# Design review: a minibinder for a group 1 truncated hemoglobin

The target was a bacterial group 1 truncated hemoglobin.

Target sequence: MSEGSLFDRLGGRPTFEKVHKVFYDKIYEHPWLAPYFKGVDQKTIENQQTDFMISNMGGGRVYSGRFPKPAHQHMNISAELFEVRNCLLQDSLKECDIPQELAEQWLKIDYAFKHSLVKSGAHECVKRFFTDEILDFPKPSG

Starting binder: MSEEEKLVEKLIQISYDSFIEKGKGMGGFIKLVQLLQKYDIDSKYWEAAVLKLENRAEEKENQ

A model of the two together, with the target as the first chain:
Amino acid sequence: MSEGSLFDRLGGRPTFEKVHKVFYDKIYEHPWLAPYFKGVDQKTIENQQTDFMISNMGGGRVYSGRFPKPAHQHMNISAELFEVRNCLLQDSLKECDIPQELAEQWLKIDYAFKHSLVKSGAHECVKRFFTDEILDFPKPSG
Amino acid sequence: MSEEEKLVEKLIQISYDSFIEKGKGMGGFIKLVQLLQKYDIDSKYWEAAVLKLENRAEEKENQ
């Protein structure tokens, strides 16, 4: 008998919600990442990321948002900033006691979208709509 | 091109075909990720595969 999907093995939606609560608590307090989420409700983003990961981990097609690239086209996310985000996700999985094998698969899936998000500079960013802003925040000192 | 690289190209094509037929962008990405896992594809290929699918989807949208 198969062991079921990664979604099933993780314990279903409650586990994803727990991980993403911890993850976005860290993001919304992070001096470099938080400004990119100004004006964006944290719970809304948690739900979107939860749906995204559930869909990619075999929990059914519940994600209805845009592709990662157009969703982030206005954000100057550097490779360094993405790696900072990745470290926060690693910490969050560890804090939620996700078994190492499952955490590694989670990180592998998340990392697969790196090149969809990362830009070499603000010149690669595009406004999503006429009155949109290009988001580009410098790394904090220290 | 290695045999694994050839397989990855086929998985991208399968995912693209599913995307076009269903008319839903994220369906293709979900399919690709599932196929990459199913065939135990080395993680070093995953980023490039997702990017290739996204670029092809973008080209289709602009037609």
């Amino acid at each position: 008998m198969s062991e079921g999907s990664l979604f099933d093995r993780l314990g279903g939606r409650p586990t994803f919600e727990k991980v993403h609560k911890v993850f976005y608590d860290k993001i919304y307090e992070h001096p470099w990442l938080a400004p990119y989420f100004k004006g964006v409700d944290q719970k809304t983003i948690e739900n979107q990321q939860t749906d995204f990961m559930i869909s990619n981990m075999g929990g059914g097609r519940v994600y209805s948002g845009r592709f990662p690239k157009p969703a982030h086209q206005h954000m100057n996310i550097s490779a360094e900033l993405f790696e900072v985000r990745n470290c926060l996700l690693q910490d969050s999985l560890k804090e939620c006691d996700i078994p190492q094998e499952l955490a590694e698969q989670w990180l592998k899936i998340d990392y697969a979208f790196k090149h969809s998000l990362v830009k070499s500079g603000a010149h690669e960013c595009v406004k999503r709509f006429f009155t949109d802003e290009i988001l580009d925040f410098p790394k904090p000192s220290g | 091109m290695s045999e694994e690289e050839k397989l990855v190209e086929k998985l991208i094509q399968i995912s693209y075909d599913s995307f076009i037929e269903k008319g839903k962008g994220m369906g293709g990405f979900i399919k690709l990720v599932q196929l990459l896992q199913k065939y135990d594809i080395d993680s070093k290929y995953w980023e490039a595969a997702v990017l290739k699918l996204e670029n092809r989807a973008e080209e289709k949208e602009n037609q």

All structures and outcomes here reflect a computed view of the interface rather than laboratory measurements.

## 1. I41A and E47D

This mutant ranked lower than the starting binder, which remained the template, the best design so far. Binder I41 had hydrogen-bonded through its backbone to target K108, while E47 lay against target Y111, A112 and K114 and bonded to H115. With both side chains shortened, the binder could not be placed reliably, leaving the cause unclear.

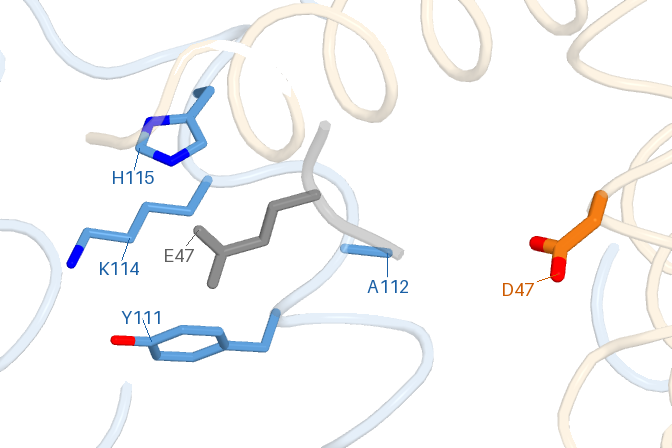
E47D overlaid on the template's pose near target Y111, A112, K114 and H115, with the old side chain gray, the new one orange and target residues blue. Throughout, dashed lines are the polar contacts of just the one model drawn; the text counts only contacts that most of the models share.

## 2. E47I and E54N

Together, these changes were predicted to impair binding and were dropped. Isoleucine could not supply E47's hydrogen bond to target H115. Asparagine was shorter than E54, which had bonded to target S116 and the K69 backbone. Either change might have cost polar contacts, but no dependable pose emerged to show it.

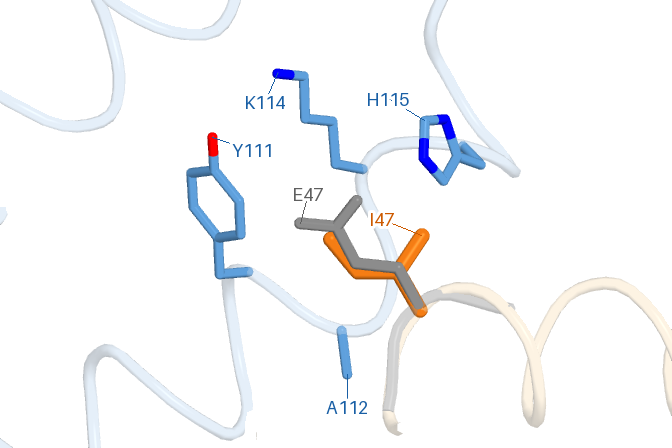
E47I overlaid on the template's pose, beside target Y111, A112, K114 and H115.

## 3. W46Q and E58D

The pair was computed to be unfavorable, so the template stood. Binder W46 had rested on target K108, I109 and A112, and E58 had formed a salt bridge with target K69. The mutant's placement was uncertain; losing the broad aromatic ring and shortening the acid were both plausible costs.

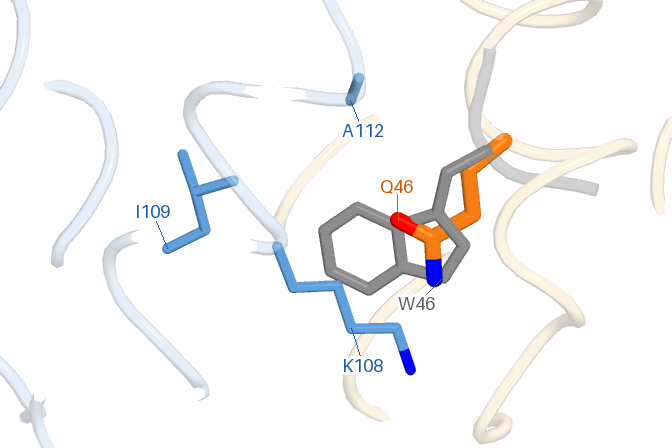
W46Q with target K108, I109 and A112.

## 4. K24D and I30N

This mutant ranked higher and became the template. In a binder loop, K24 had lacked a steady partner, whereas D24 formed a salt bridge with target R61, a natural charge match. On helix 2, N30 kept I30's contact with target S55, gave up R61 and hydrogen-bonded to N56.

Binder Q34 also gained a bond to the target S55 backbone, while binder F19 and F29 lost touch with target F67 and F113, respectively. This comparison could not divide the credit between the changes.

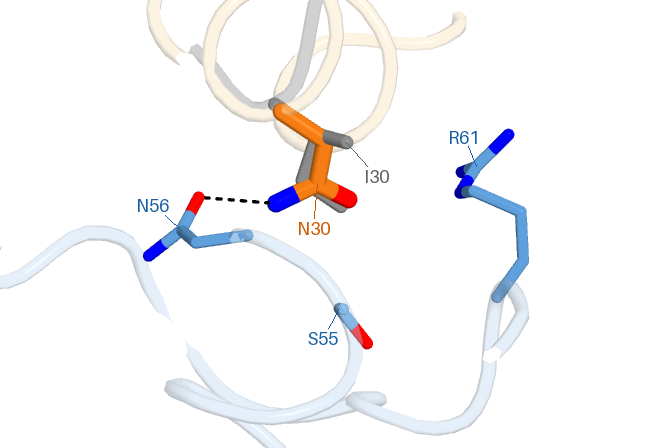
I30N with target S55, N56 and R61.

## 5. V33I

V33I left the ranking about the same and was not kept. Isoleucine met the same target residues as valine, N56, I109 and F113, suggesting room for the extra carbon but little reward. Binder Q34 lost its bond to the target S55 backbone.

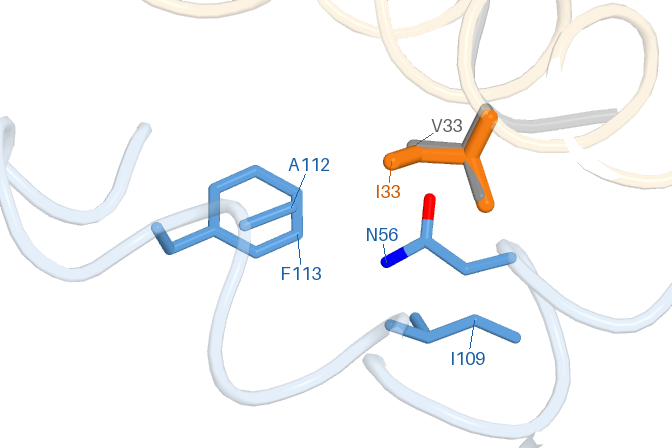
V33I with target N56, I109, A112 and F113.

## 6. N30Q and W46D

These changes were predicted to impair binding severely, and neither was retained. Glutamine lengthened the side chain that had bonded to target N56. Aspartate put a small, charged group where tryptophan had covered target I109 and A112, probably a poor match for that nonpolar surface. Without a reliable pose, this remained an inference.

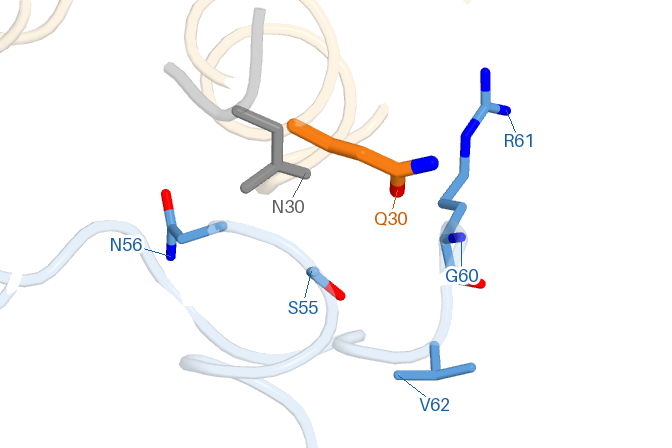
N30Q with target S55, N56 and R61.

## 7. V33I and E47S

The combination was computed to be strongly favorable, and both changes entered the template. On helix 3, E47 had touched target K114 and bonded to H115. S47 instead hydrogen-bonded to the target backbone at A112, K114 and H115. Binder I33 contacted target I109 and F113, without valine's contact to N56. Binder E54 and N55 gained bonds to target K69, and Q34 lost its bond to target S55.

Since V33I alone had been neutral, the gain pointed to serine, whose small hydroxyl side chain apparently fitted close against the target's main chain.

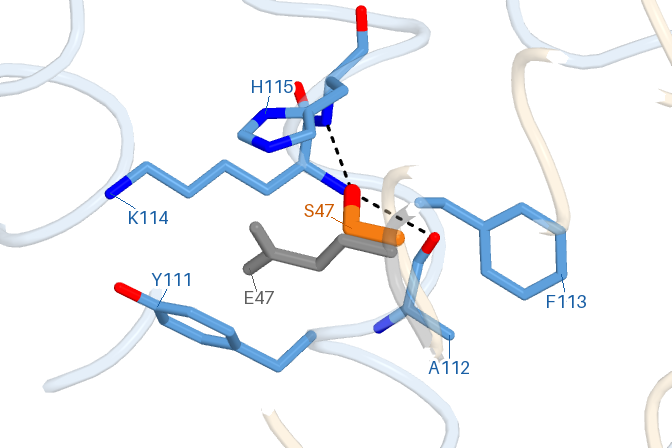
E47S with target Y111 through H115.

## 8. S47V and E58F

This mutant ranked far lower and was set aside. V47 touched target Y111, A112 and H115 but had no hydroxyl to maintain serine's backbone bonds. F58 gave up the salt bridge to target K69 without finding a lasting contact, and binder N55 also lost its bond to that lysine. Losses at either site could have contributed.

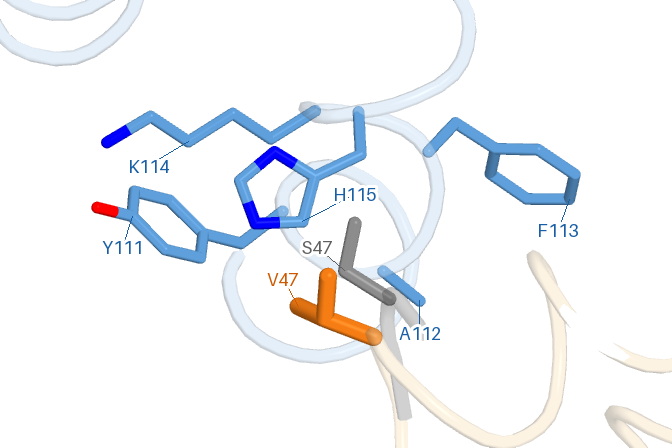
S47V with target Y111 through H115.

## 9. G27D

G27D was computed to be roughly neutral, leaving the template unchanged. Glycine had only grazed target R61, and aspartate found no steady partner despite its complementary charge. Binder F29 gained contacts with target P68 and F113, while M26 lost target F67 and N30 lost target S55 and N56. These shifts may have offset one another.

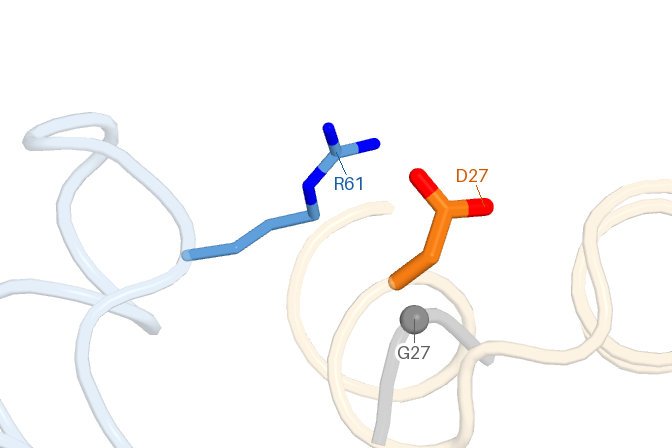
G27D with target R61.

## 10. N30I

Restoring isoleucine was predicted to improve binding, and the change was carried forward. I30 stayed against target S55 and gave up the hydrogen bond to N56. That bond may not have repaid the cost of stripping water from asparagine, and isoleucine also generally suits a helix better. In hindsight, K24D had probably driven the gain in mutant 4.

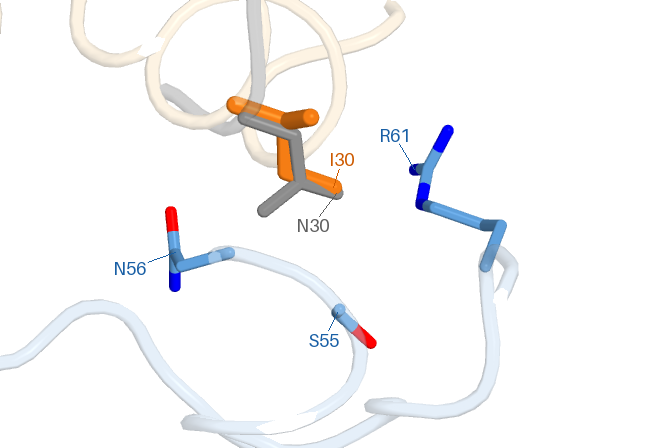
N30I with target S55, N56 and R61.

## 11. G25I and S47I

The pair was computed to be strongly unfavorable and was discarded. G25 had brushed target F67, but I25 made no consistent contact. I47 touched only target Y111, forfeiting serine's backbone bonds, and binder E54 and N55 lost their hydrogen bonds to target K69. Bulk at position 47 may have displaced helix 3, although replacing the glycine could also have mattered.

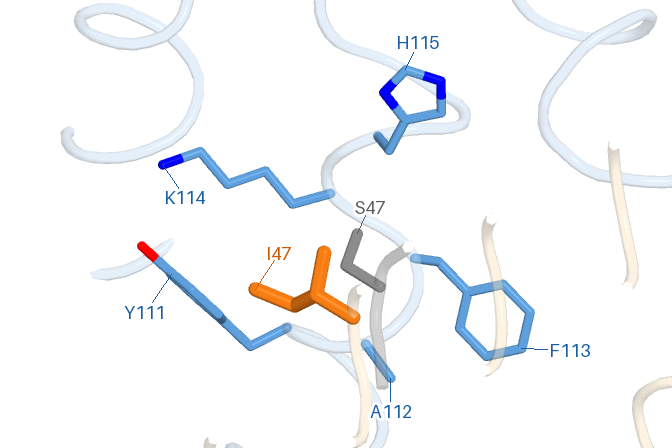
S47I with target Y111 through H115.

## 12. E54D

E54D ranked lower, so glutamate stayed. Aspartate still touched target K69 and bonded to its backbone and to S116, while binder F29 gained a contact with target P68. The contacts did not explain the decline.

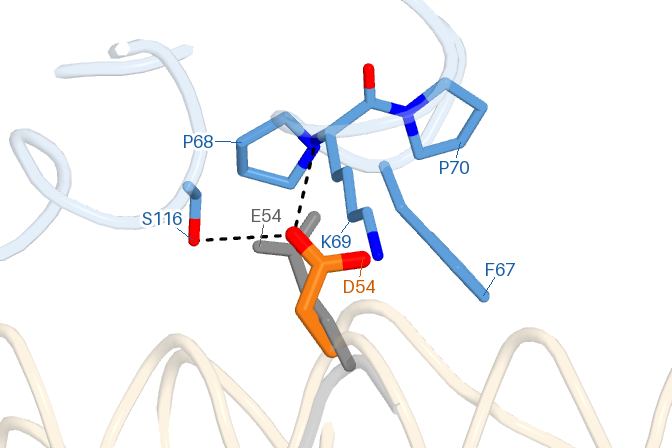
E54D with target F67, P68, K69, P70 and S116.

## 13. A57I and E58I

These changes were predicted to improve binding and joined the template. I57 kept alanine's contact with target F67, now with a larger side chain. I58 exchanged the salt bridge to target K69 for contacts with F67 and P70. Those nonpolar rings plausibly suited a hydrophobic end to helix 3, though neither change was tested alone.

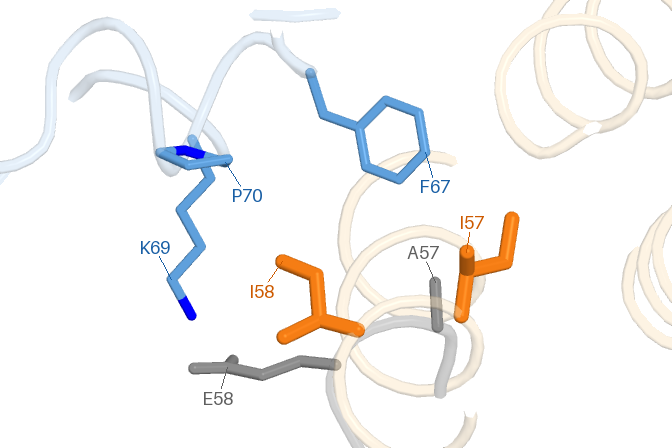
A57I and E58I with target F67, K69 and P70.

## 14. D24E and S47V

This mutant ranked far below the template and was not adopted. E24 preserved the salt bridge to target R61, and binder F29 gained a contact with target F113. V47 again lay against target Y111, A112 and H115 without serine's backbone bonds. Their loss was the likelier cause, echoing mutants 8 and 11, but a cost from D24E could not be excluded.

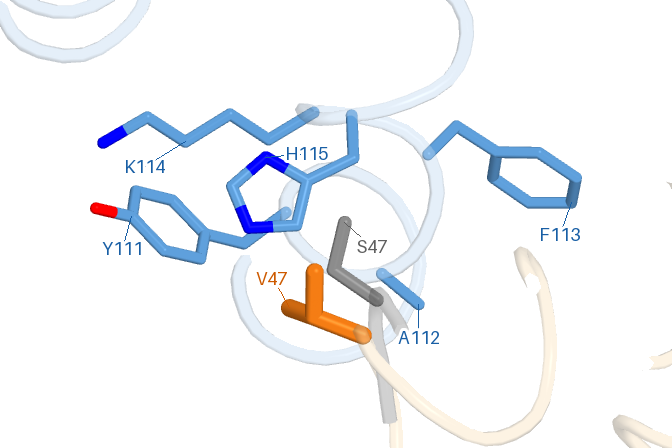
S47V beside target Y111 through H115.

## 15. F29I

F29I was computed to be favorable and gave the next template. Phenylalanine had leaned on target F67, whereas isoleucine met F113. Binder M26 and E54 picked up contacts with target F67, while V50 lost target A112. Removing the bulky ring may have let other binder residues settle around F67.

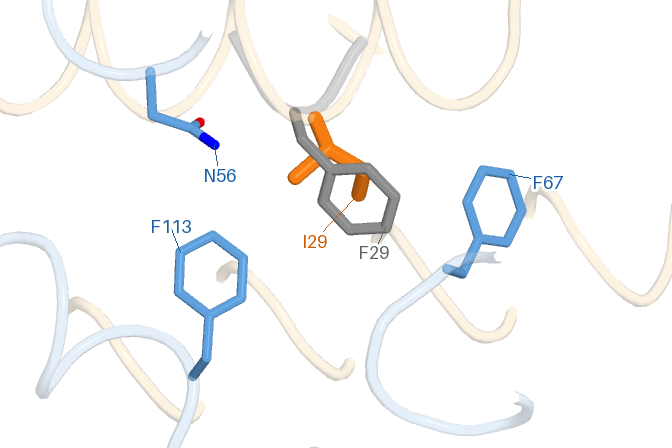
F29I with target N56, F67 and F113.

## 16. D24A

D24A was predicted to impair binding, and aspartate was retained. Alanine lost the salt bridge and scarcely reached target R61. Binder M26 also lost contact with that arginine, and I33 with target F113. This single change supported a role for the acid, perhaps in steadying neighboring helix 2.

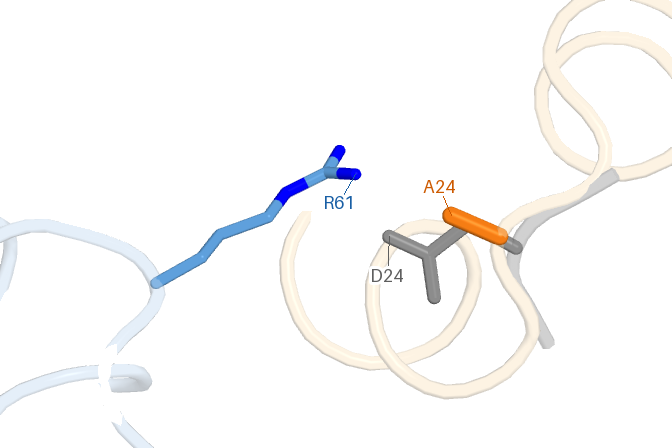
D24A with target R61.

## The final design and what the target wants

Mutant 15 was the best overall and ranked far higher than the start. It carried K24D, F29I, V33I, E47S, A57I and E58I, and its interface was predicted with confidence.

Final binder: MSEEEKLVEKLIQISYDSFIEKGDGMGGIIKLIQLLQKYDIDSKYWSAAVLKLENRIIEKENQ

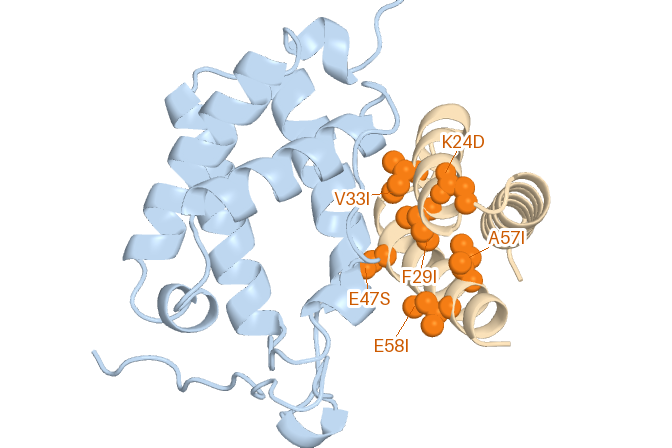
The final complex, with the target pale blue, the binder pale orange and side chains that differ from the start as orange spheres.

The predictions most clearly favored serine at binder position 47, bonded to the target backbone at A112, K114 and H115. They also favored aspartate at 24, facing target R61, and glutamate at 54, reaching target K69 and S116.

Around these polar anchors, the preferred surface was hydrophobic. On helix 2, I29 and I33 met target F113, and I30 lay against target S55 and R61. On helix 3, W46 covered target K108, I109 and A112, while I57 and I58 together covered target F67 and P70. Binder M26, V50 and L51 added nonpolar contacts but were never varied.

The predictions argued against alanine at 24 and aspartate at 54, and preferred isoleucine to both phenylalanine at 29 and asparagine at 30. On the evidence of paired changes only, they also disfavored polar replacements for W46 and branched nonpolar side chains at 47.